Engineer: What surface does this minibinder cover on its target, a bacterial heme-binding protein?

Target: MSSENIPEIAVSSLSLSSAATIVDAALVLGRRSNFKPLTVAVLDAGGHLVAFKREDASGILRPQIAVGKAWGALGMRLGGRVLAQRAEAHPGFYNALNAVSEGRMVPVPGGVLVRGTDNAVIGAVGISGDIPDNDERCAIAGIEQAGLIADAG

Starting binder: MKLTEEDEEFYNFMLFQGRSNGLDSEKAERFAKYALMIYIMSGGKVKLTMEEIAKMADENPDAEEEFFNQ

Analyst: A largely helical, hydrophobic patch including Trp71, Phe93, Leu97 and Val100, bordered by loops and charged residues. The binder meets it mainly through helix 1. Every structure here, and every gain, loss or unchanged result, is computed rather than measured.

Engineer: Each design modifies the incumbent, the best binder so far. What does p.Glu9Asp/p.Phe16Arg do?

Analyst: In helix 1, Glu9 pairs with target Arg86 and touches Phe93, while binder Phe16 covers target Gly46, Gly47, Trp71, Leu74 and Gly75. The modelled interaction gets much weaker, and no reliable pose emerges. Arginine may suit that glycine-rich surface poorly, but either replacement could be responsible.

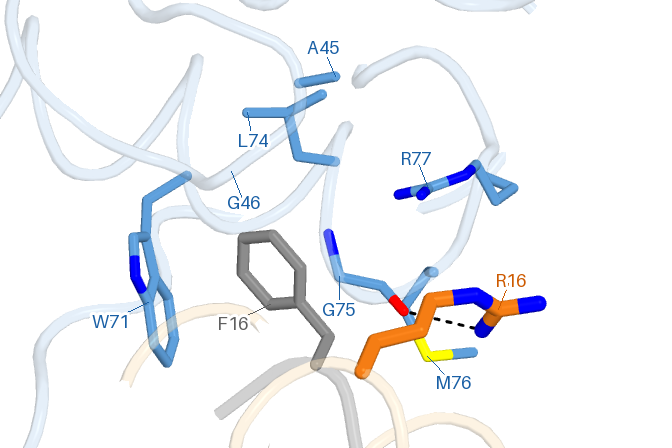
Replacement p.Phe16Arg, old side chain gray and new orange, with target residues including Trp71 and Leu74 in blue. The close-ups each come from a single predicted structure, whose polar contacts are dashed; the text follows the consensus of the predictions, so the two can differ.

Engineer: And p.Asn21Asp?

Analyst: Asn21, in helix 1, grazes target Arg104. The predicted effect is neutral, so the incumbent stays. Aspartate forms a salt bridge with that arginine, perhaps too exposed to add much.

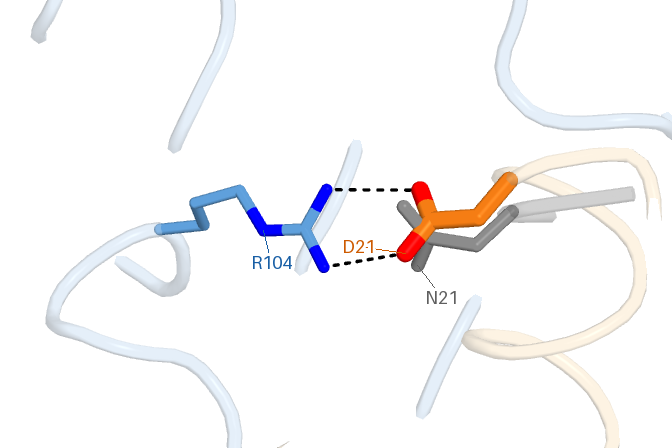
Replacement p.Asn21Asp beside target Arg104.

Engineer: What about p.Phe13Ala/p.Lys47Leu?

Analyst: Phe13 of helix 1 nestles among target Trp71, Gly75, Met76, Leu97, Val100, Ser101 and Met105; the binder's loop residue Lys47 skims target Ala99. This is expected to be a far weaker binder. It has no dependable placement, plausibly because the pocket is emptied, though the replacements aren't separated.

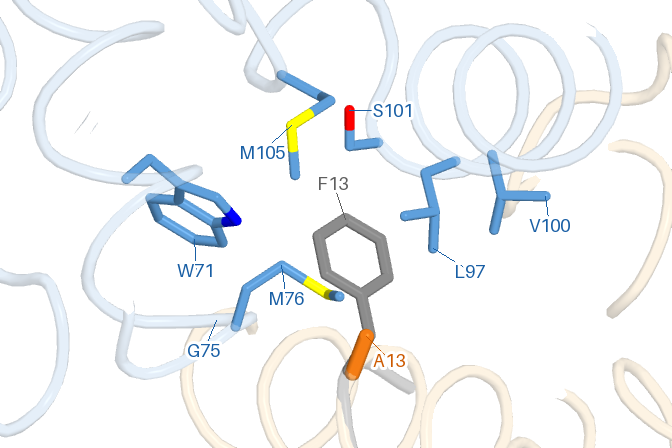
Replacement p.Phe13Ala among target Trp71, Met76 and Leu97.

Engineer: How does p.Met37Ser fare?

Analyst: Met37, in helix 2, has no stable target contact. The predicted effect is strongly negative, with no convincing pose. Contacts don't explain it; methionine may support the binder's fold.

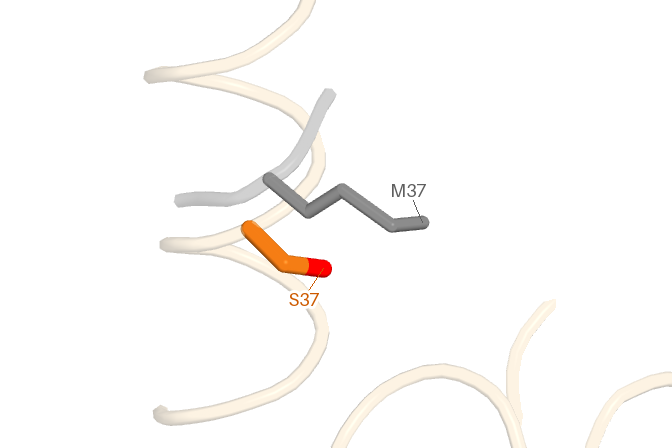
Replacement p.Met37Ser, with no target residue nearby.

Engineer: And p.Glu9Gln/p.Phe16Met?

Analyst: These replace the partner of target Arg86 and the ring over target Gly46 and Gly47. The modelled interaction weakens sharply, and docking becomes uncertain. Losing the charge, the flat ring or both could account for it.

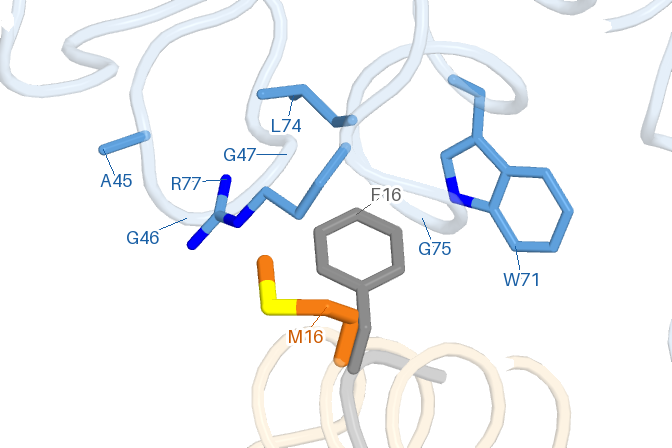
Replacement p.Phe16Met near target Gly46, Gly47 and Trp71.

Engineer: What happens with p.Gly44Asn?

Analyst: This loop glycine lightly touches target Gly92 and Ala96. The predicted effect is negative. Asparagine keeps those contacts, but binder Ser20 loses its hydrogen bond to the target's Gly46 backbone. A less flexible loop might shift the binder.

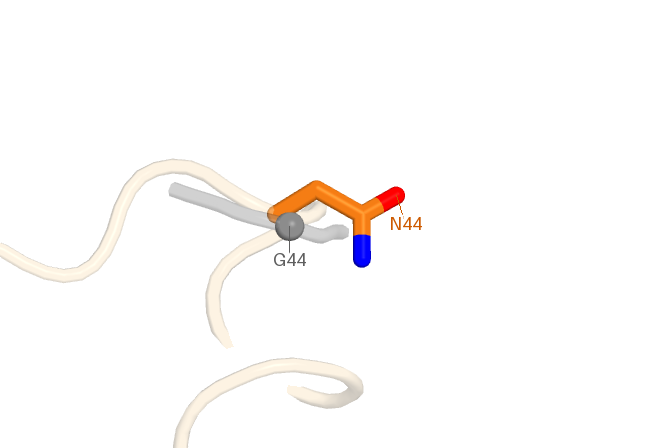
Replacement p.Gly44Asn, with no target residue close enough to draw.

Engineer: And p.Asn12His/p.Phe13Tyr?

Analyst: In helix 1, Asn12 brushes target Gly75 and Phe13 fills its hydrophobic pocket. A much weaker binder is expected, with no trustworthy pose. The added hydroxyl may be unwelcome, although histidine could contribute.

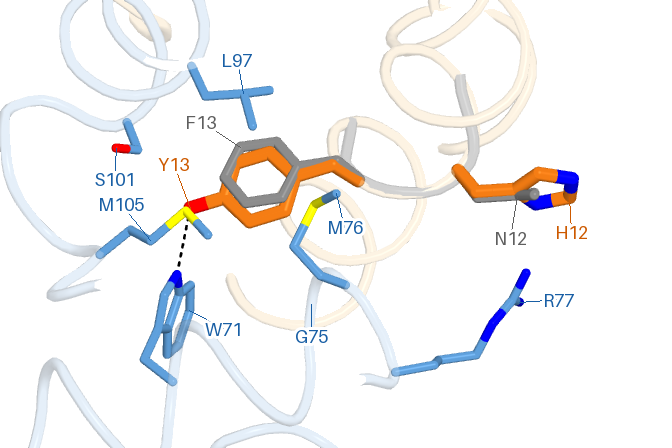
Replacements p.Asn12His/p.Phe13Tyr near target Trp71, Gly75 and Arg77.

Engineer: What does p.Gln17Phe do?

Analyst: Gln17, in helix 1, lies against target Trp71 and Ser101 and hydrogen-bonds to the Val100 backbone. The modelled interaction gets weaker. The ring touches all three plus target Arg104 but cannot make that bond, and binder Ser20 loses its bond to target Gly46. Extra packing apparently doesn't compensate.

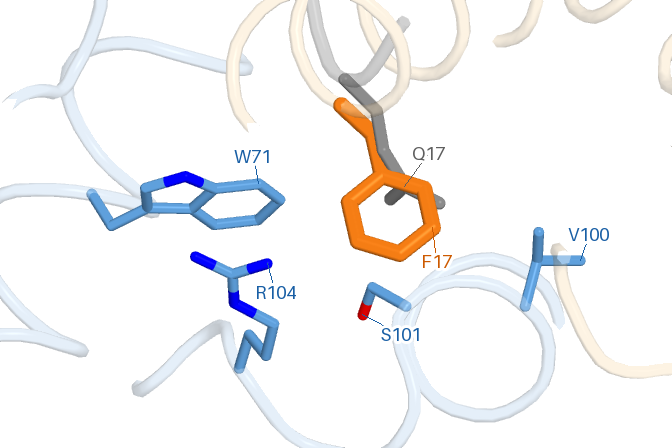
Replacement p.Gln17Phe among target Trp71, Val100, Ser101 and Arg104.

Engineer: And p.Met50Ala?

Analyst: Met50, in helix 3, makes glancing contact with target Val100 and Glu102. The predicted effect is positive, and this becomes the incumbent. Ala50 forms a backbone-to-backbone hydrogen bond with target Val100, probably because a smaller side chain allows a closer approach.

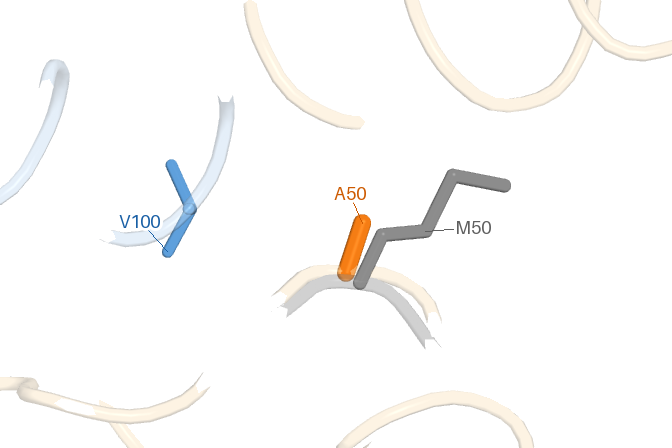
Replacement p.Met50Ala beside target Val100.

Engineer: With Ala50 carried forward, what about p.Phe13Ala/p.Phe16Ser?

Analyst: Both rings rest against target Trp71 and Gly75. The modelled interaction becomes far weaker, without a settled pose. Such small side chains presumably leave too much hydrophobic surface uncovered.

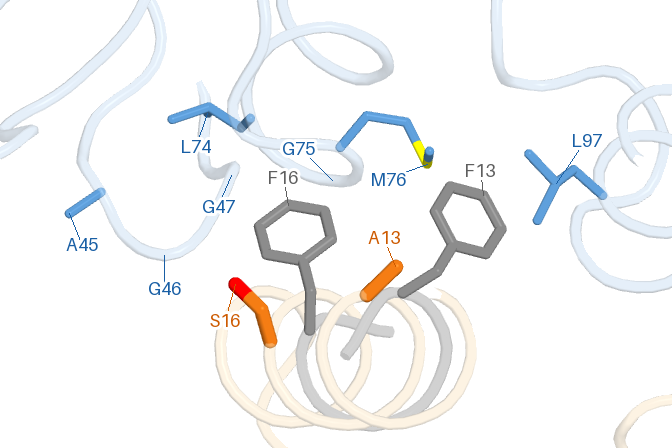
Replacements p.Phe13Ala/p.Phe16Ser laid onto the incumbent's pose, near target Leu74, Gly75 and Leu97.

Engineer: And p.Met14Glu?

Analyst: Met14, in helix 1, leans on target Val100. The predicted effect is strongly negative. Glutamate still reaches that valine, likely at the cost of partly burying a charge. Binder Glu51 also ends up near the like-charged target Glu102.

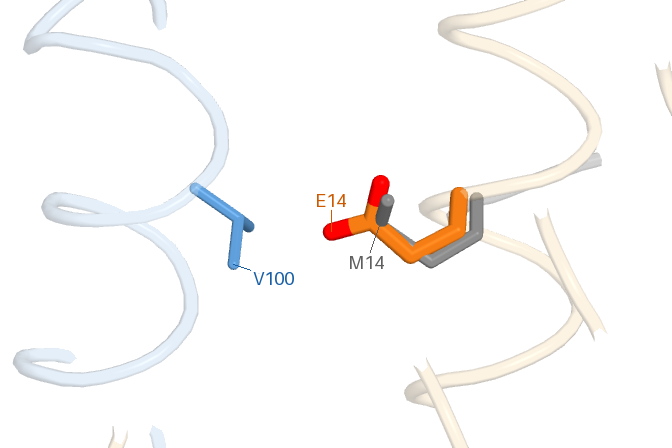
Replacement p.Met14Glu beside target Val100.

Engineer: How about p.Phe10Val/p.Gln17Leu?

Analyst: Phe10, in helix 1, spans target Phe93, Leu97 and Val100; the incumbent's Gln17 hydrogen-bonds to target Val100 and Arg104. This design is expected to bind much more weakly. Valine reaches only Phe93, and leucine packs without either bond. Both losses may matter.

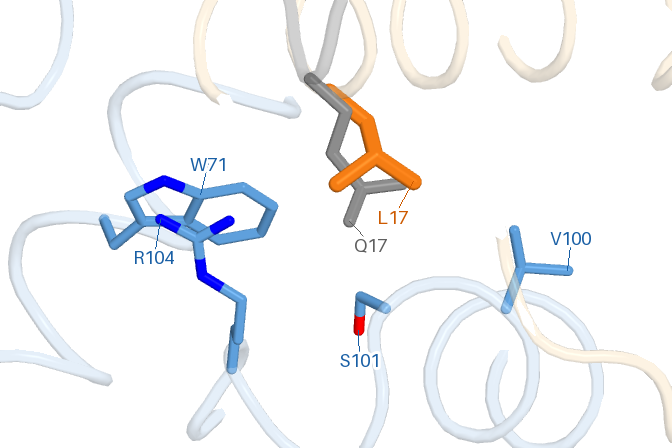
Replacement p.Gln17Leu among target Trp71, Val100, Ser101 and Arg104.

Engineer: And p.Phe13Tyr alone?

Analyst: Phe13 occupies the pocket lined by target Trp71, Leu97 and Met105. The modelled interaction gets much weaker. Tyrosine hydrogen-bonds to target Trp71 and Ser101 but loses Met105, suggesting that the new bonds don't repay the cost of accommodating a hydroxyl.

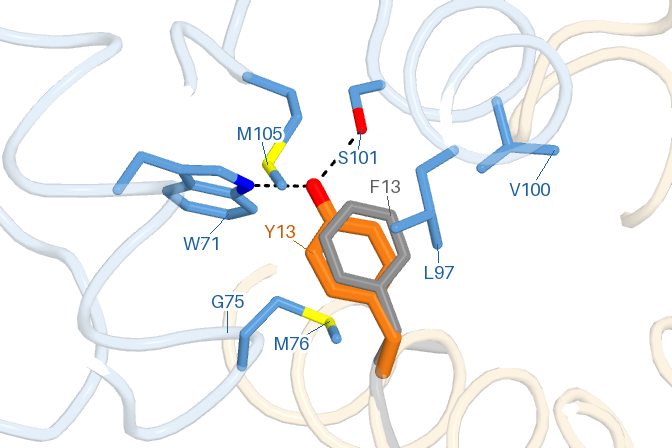
Replacement p.Phe13Tyr among target Trp71, Ser101 and Met105.

Engineer: What does p.Met14Ala do?

Analyst: It trims the methionine resting on target Val100. The predicted effect is negative, though milder than with glutamate. Alanine makes no lasting contact, so a gap here seems less costly than a charge.

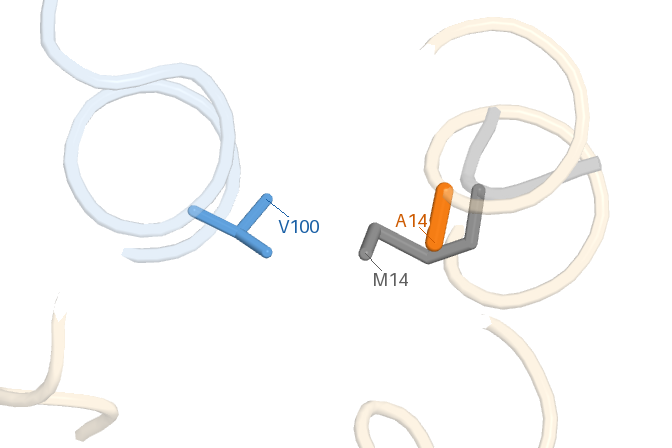
Replacement p.Met14Ala beside target Val100.

Engineer: And p.Glu29Lys/p.Leu48Gln?

Analyst: Glu29, in helix 2, has no regular target partner; loop residue Leu48 just reaches target Ala99 and Val100. A weaker binder is expected. The contacts are unchanged and offer no explanation.

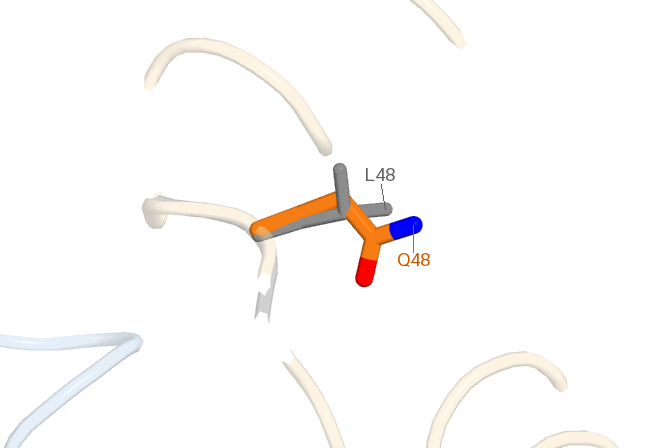
Replacement p.Leu48Gln, with no target residue close enough to draw.

Engineer: What about p.Thr49Phe?

Analyst: This loop threonine sits against target Glu102. The modelled interaction weakens greatly. Phenylalanine keeps that contact, while binder Ser20 loses its bond to target Gly46. A bulky ring may fit this polar edge poorly.

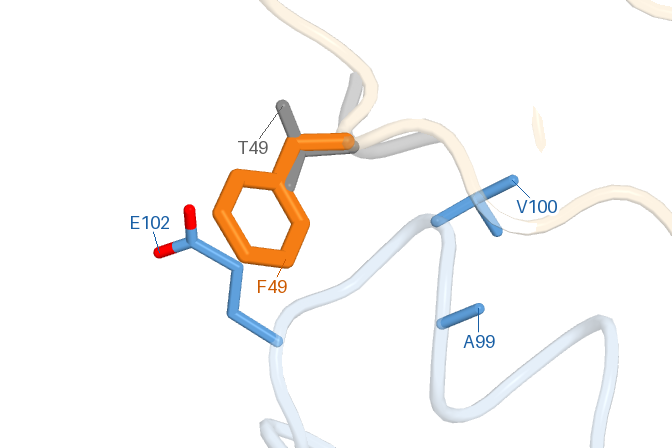
Replacement p.Thr49Phe near target Ala99, Val100 and Glu102.

Engineer: And p.Phe16Lys?

Analyst: Phe16 covers the target's glycines beside Trp71 and Leu74. The predicted effect is strongly negative, and no reliable pose remains. A flexible, charged chain is probably a poor substitute for a ring lying flat on backbone.

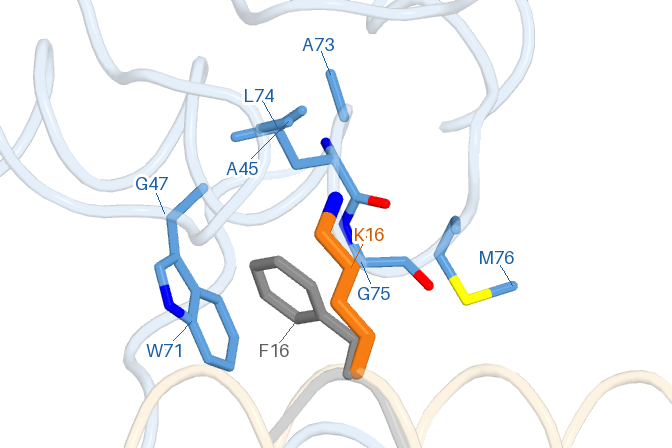
Replacement p.Phe16Lys laid onto the incumbent's pose, near target Gly47, Trp71 and Leu74.

Engineer: How does p.Glu9Met/p.Met41Lys fare?

Analyst: The incumbent's Glu9 pairs with target Arg86 and touches Met76 and Phe93; binder Met41, in helix 2, lacks a consistent contact. The modelled interaction gets stronger, and both replacements are carried forward. Met9 lies against all three target residues while binder Glu5 takes over the salt bridge, although binder Gln17 loses its bond to target Val100. Better hydrophobic packing is plausible, but neither replacement is tested alone.

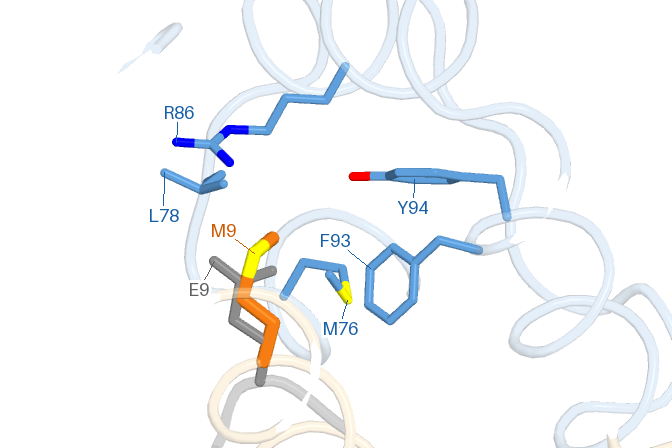
Replacement p.Glu9Met among target Met76, Arg86 and Phe93.

Engineer: And p.Ala54Ile?

Analyst: Ala54, in helix 3, makes no persistent target contact. The predicted effect is negative. Isoleucine makes none either, and binder Gln17 even regains its bond to target Val100, so contacts don't explain the result.

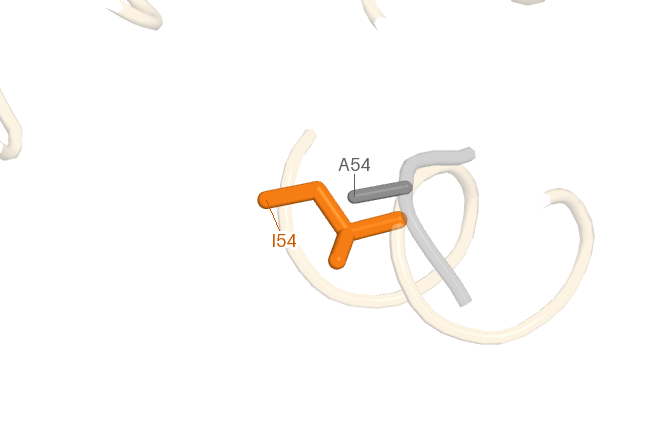
Replacement p.Ala54Ile, with no target residue nearby.

Engineer: Which design is best overall?

Analyst: The one carrying p.Glu9Met/p.Met41Lys/p.Met50Ala, expected to be a much stronger binder than the start, with a confidently predicted interface.

Final binder: MKLTEEDEMFYNFMLFQGRSNGLDSEKAERFAKYALMIYIKSGGKVKLTAEEIAKMADENPDAEEEFFNQ

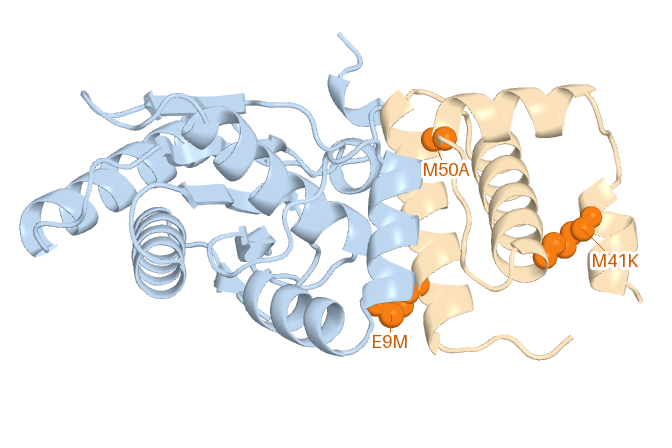
The final complex, target pale blue and binder pale orange, with side chains that differ from the start as orange spheres.

Engineer: So what does this target want from a binder?

Analyst: The predictions favor a hydrophobic face on helix 1: phenylalanine at 13 in the pocket, a flat ring at 16 over the glycines, and methionine at 14 against target Val100. They also favor glutamine at 17 and, judging only from paired replacements, phenylalanine at 10 and methionine at 9 together with lysine at 41. A small residue at 50 appears to let the backbones meet.

They disfavor charge at 14 or 16, a hydroxyl at 13, and added bulk at 44, 49 or 54. Binder Met37 seems worth keeping despite its lack of steady contact, and an extra salt bridge or hydrogen bond does not by itself ensure stronger predicted binding.